Fitting a nanobody to GlcNAc-PI de-N-acetylase

This site posed a mixed chemical problem: nonpolar side chains and exposed backbone groups lay among charged residues, and a binder had to cover the former while accommodating the latter. The target was a GlcNAc-PI de-N-acetylase from Chloroflexota, and the binder was a nanobody, numbered here sequentially along its chain. All structures and binding effects below were predicted by computation, not measured in a laboratory.

Target sequence: MCYNIIMKWIFLSPHLDDVVYSCGGFIWDLTNAGQDVEVWTICGADPPPGSLSPFATSLHSDWGLAENAYQIRRAEDQSALGILGAKSRYLPFLDCIYRQSSGGQFFYDSEQAIFGGLDVSESGLIDDLTADLESDIHGDYRVVAPLGIGNHVDHELTRKAANRLSRSASYYADYPYAWESEGVETLNFMENSPEWNNELFQITENSLEKWFLAARTYQSQISTFWEDENELRTEIREFSNSLEGIKLWEAIEN

Starting nanobody: EVQLVESGGGLVQAGGSLRLSCAASGFTYRSAIFYWYRQAPGKEREWVAAIQGRSSMAYADSVKGRFTISRDNSKNTVYLQMNSLKPEDTAVYYCNVQLSYYLDELDNYWGQGTQVTVSS

Each variant was compared with its parent, the best design up to that point.

The change I33R, in the binder's CDR1, ranked far lower than the parent. Ile33 had rested against the target's Pro92 and Leu94, whereas the arginine variant could not be placed reliably on the target. A long, charged side chain probably suited this nonpolar patch poorly.

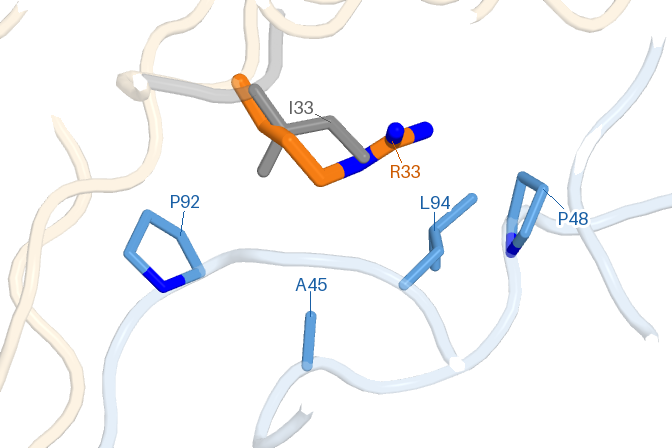
I33R near target Pro92 and Leu94, with the old side chain gray, the new one orange and target residues blue. These views use one predicted model apiece and draw its polar contacts as dashes; the description keeps to bonds found in a majority of the models.

With D104S in CDR3, predicted affinity was about the same. Asp104 had lain against target Ser88, while serine only grazed target Gln78, and two hydrogen bonds to target Asp46 disappeared elsewhere. The carboxylate seemed dispensable, but the parent was retained.

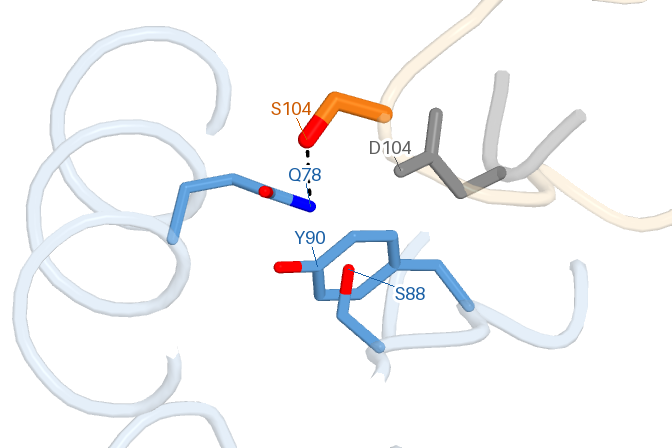
D104S near target Gln78 and Ser88, with the old binder laid onto the new pose.

Q52M, in CDR2, also left computed binding essentially level. Gln52 had touched target Phe93 and hydrogen-bonded to the backbone of Leu94. Methionine gave up that bond but lay against Phe93, Leu94, Arg99 and Leu125, so broader packing may have offset the polar loss. Glutamine stayed.

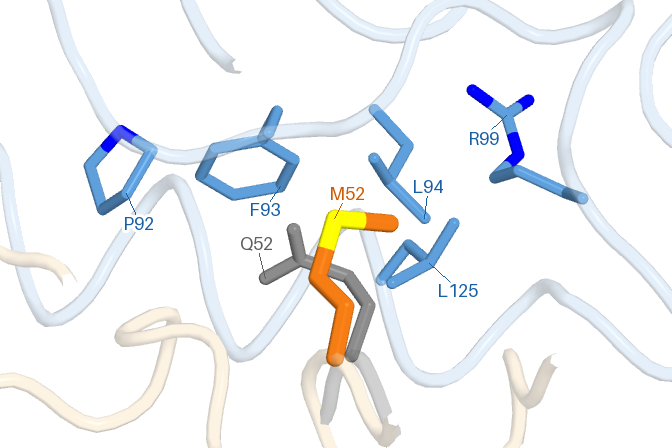
Q52M among target Phe93, Leu94, Arg99 and Leu125.

Together, A58S in CDR2 and D104N in CDR3 were expected to enhance affinity. Binder residue 58 made only glancing contact before and after. The neutral amide of Asn104 hydrogen-bonded to target Ser88 and leaned on Gln78, while the binder's Gln52 gained a bond to the backbone of target Pro92. Neither change was tested alone, so neither could take the credit. Both were carried forward.

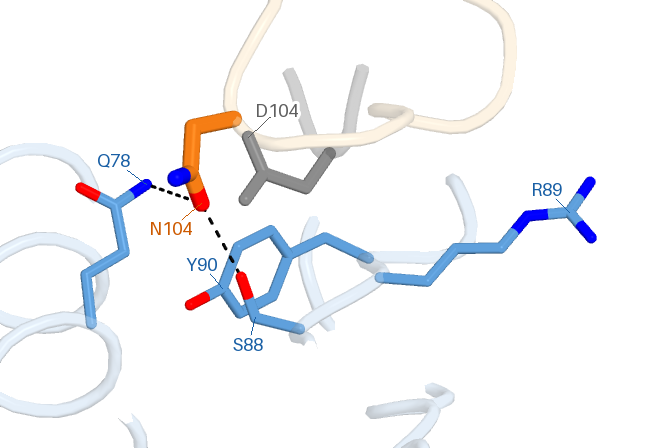
D104N near target Gln78 and Ser88.

Computed binding went up with S56T in CDR2, which was kept. Ser56 had touched target Arg99 and hydrogen-bonded to the backbone of Gln100; threonine retained only the Arg99 contact. The contacts did not explain the gain, although a branched side chain might have steadied the loop.

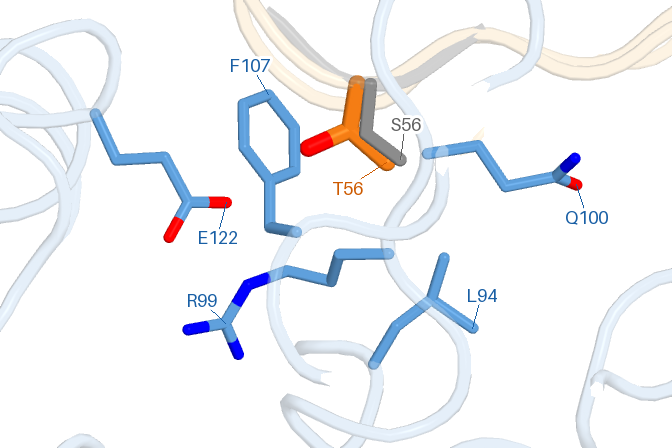
S56T beside target Arg99 and Gln100.

The I33L variant was superior by the score and became the parent. Isoleucine had met both Pro92 and Leu94 of the target, while leucine met only Leu94. Read alongside the arginine result, this suggested that the position favored a hydrocarbon side chain, with shape mattering more than breadth of contact.

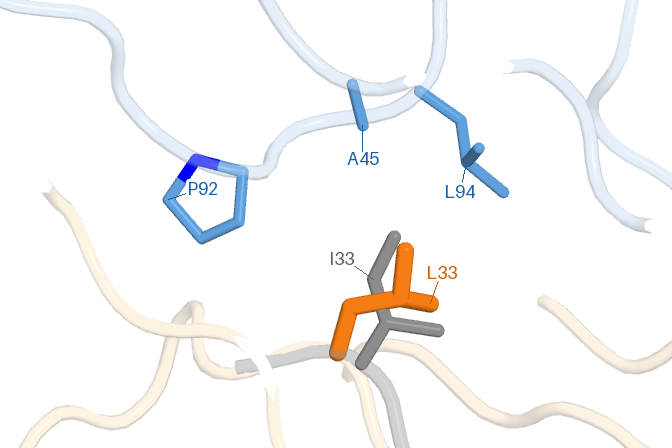
I33L beside target Pro92 and Leu94.

Y29V in CDR1 made no clear difference to predicted affinity and was not adopted. Tyr29 had covered target Asp132 and Asp136, hydrogen-bonding to the latter, whereas valine merely brushed Asp132. Perhaps water could satisfy these carboxylates nearly as well as the tyrosine hydroxyl did.

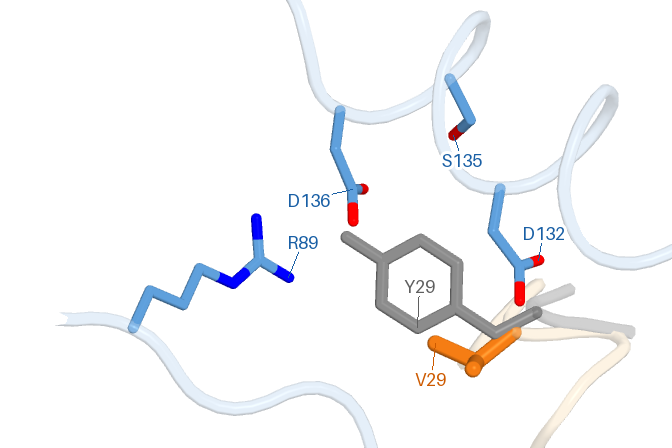
Y29V near target Asp132 and Asp136.

Q52R ranked far below the parent, and no dependable model of its complex emerged. The binder's Gln52 had hydrogen-bonded to the backbone of target Pro92 and Leu94 while resting on Phe93. Since uncharged methionine had been tolerated earlier, arginine's charge or bulk was a likelier cause than the missing amide.

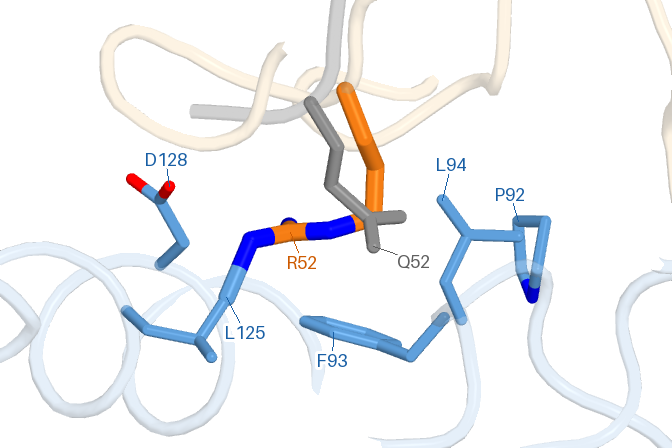
Q52R near target Pro92, Phe93 and Leu94.

With S55G in CDR2, computed binding fell sharply. Ser55 had sat against target Glu122, but glycine only skimmed Gln100, Ser101, Ser102 and Phe107. The lost contact seemed small for such an effect, and glycine's flexibility may also have loosened the loop.

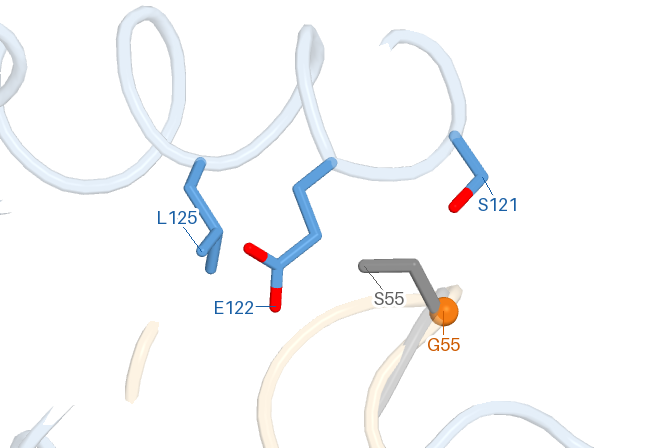
S55G near target Ser121, Glu122 and Leu125.

The CDR3 change Y102F ranked about level with the parent. Tyr102 had leaned on target Arg89, while phenylalanine, lacking the hydroxyl, held no lasting contact with the target. That interaction apparently contributed little, and tyrosine remained.

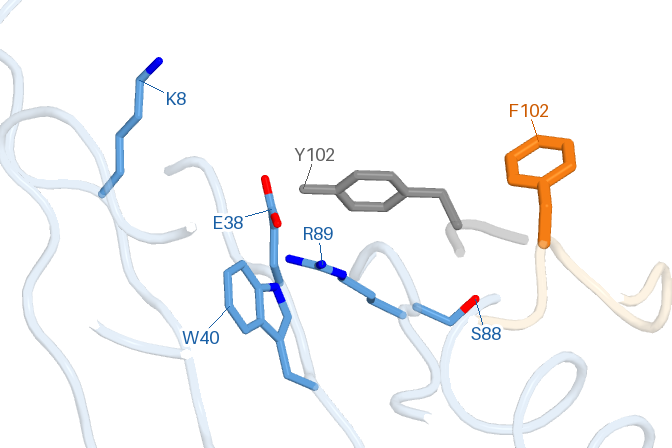
Y102F near target Ser88 and Arg89.

The pair G53R in CDR2 and L99V in CDR3 was expected to reduce affinity greatly. Where Gly53 had hardly reached target Asp128, arginine formed a salt bridge with it. Valine lost Leu99's faint contact with target Tyr90 and Pro92. Meanwhile, the binder's Arg30 no longer packed on Asp128, and its Tyr29 lost contacts with Asp132 and Asp136. Arg53 may have displaced these neighbors, but the two changes could not be separated. A new salt bridge evidently did not guarantee a better design.

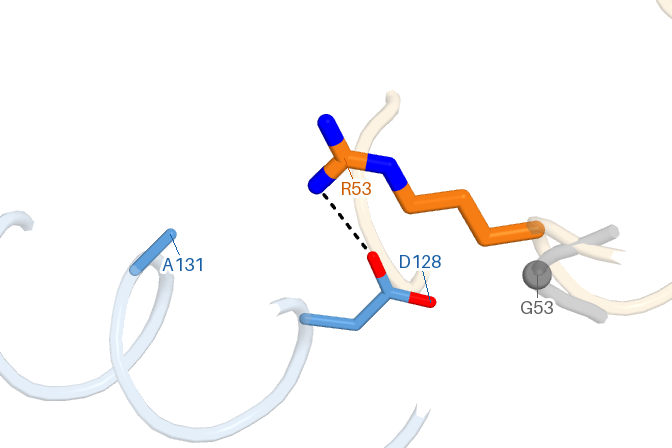
G53R near target Asp128 and Ala131.

Predicted affinity was higher with S100G in CDR3, and the change was carried forward. Ser100 had hydrogen-bonded to target Arg89; glycine only lightly touched Tyr90, Leu91 and Pro92, while the binder's framework Tyr35 gained contact with target Pro49. Removing the side chain may have let CDR3 settle into a better conformation, outweighing the lost bond.

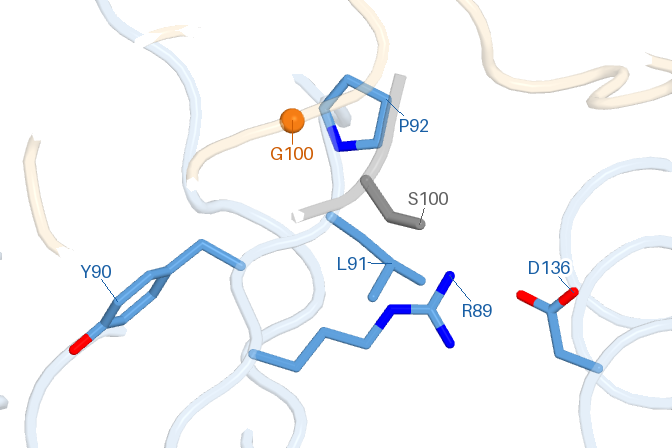
S100G near target Arg89, Tyr90, Leu91 and Pro92.

S55A combined with N104G was inferior by the score. At binder position 55, alanine lost serine's slight contacts with target Glu122 and Leu125. In this parent, Asn104 had hydrogen-bonded to target Arg74 and the backbone of Gln71, whereas glycine just grazed Gln78. Losing those bonds was a plausible cause, although S55A could also have contributed.

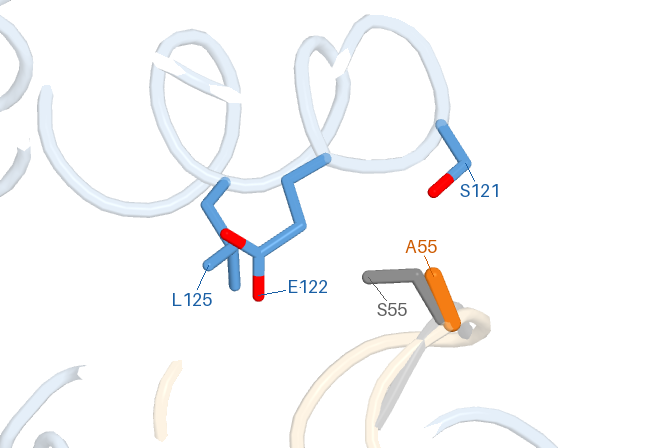
S55A near target Ser121, Glu122 and Leu125.

Computed binding went down steeply with S55P. Proline pressed against target Phe107, Ser121 and Glu122, which serine had only brushed, yet the binder's distant Asn104 lost its bonds to Gln71 and Arg74 and bonded to Gln78 instead. The rigid ring may have distorted CDR2 and shifted the binder. As glycine and alanine had also appeared in poorer variants, serine perhaps offered a useful combination of hydroxyl and backbone preference.

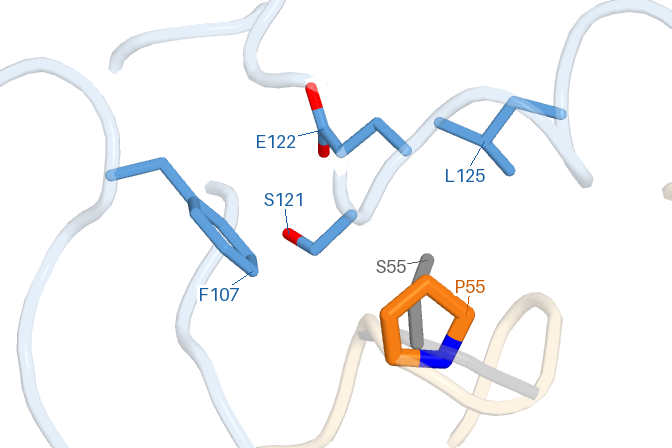
S55P among target Phe107, Ser121 and Glu122.

The best design carried I33L, S56T, A58S, S100G and D104N. It ranked far higher than the starting nanobody, and its interface was predicted with confidence.

Final nanobody: EVQLVESGGGLVQAGGSLRLSCAASGFTYRSALFYWYRQAPGKEREWVAAIQGRSTMSYADSVKGRFTISRDNSKNTVYLQMNSLKPEDTAVYYCNVQLGYYLNELDNYWGQGTQVTVSS

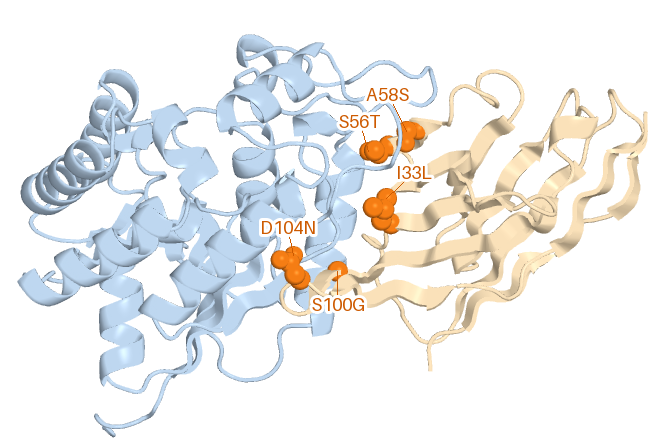
The whole final complex, with the target pale blue, the binder pale orange and side chains that differ from the start as orange spheres.

The predictions favored a binder that met the target's Pro92–Leu94 stretch with uncharged side chains: leucine at 33 for packing, and glutamine at 52 for backbone hydrogen bonds, with methionine a tolerated alternative. In CDR2 they favored serine at 55 and threonine at 56, beside Met57, whose backbone paired with target Gln100. In CDR3 they favored glycine at 100 and, at least alongside Ser58, an amide at 104 facing target Gln71 and Arg74.

Other modelled contacts went untested. The binder's Arg30 and Ser31 engaged target Asp128 and Asp132, its Tyr101 bonded to Asp46 and Tyr90, and its Tyr35 and Trp47 covered the loop around Pro49. Binder positions 29 and 102 appeared more forgiving. The predictions argued against arginine at 33 or 52, glycine or proline at 55, and the pairs G53R with L99V and S55A with N104G.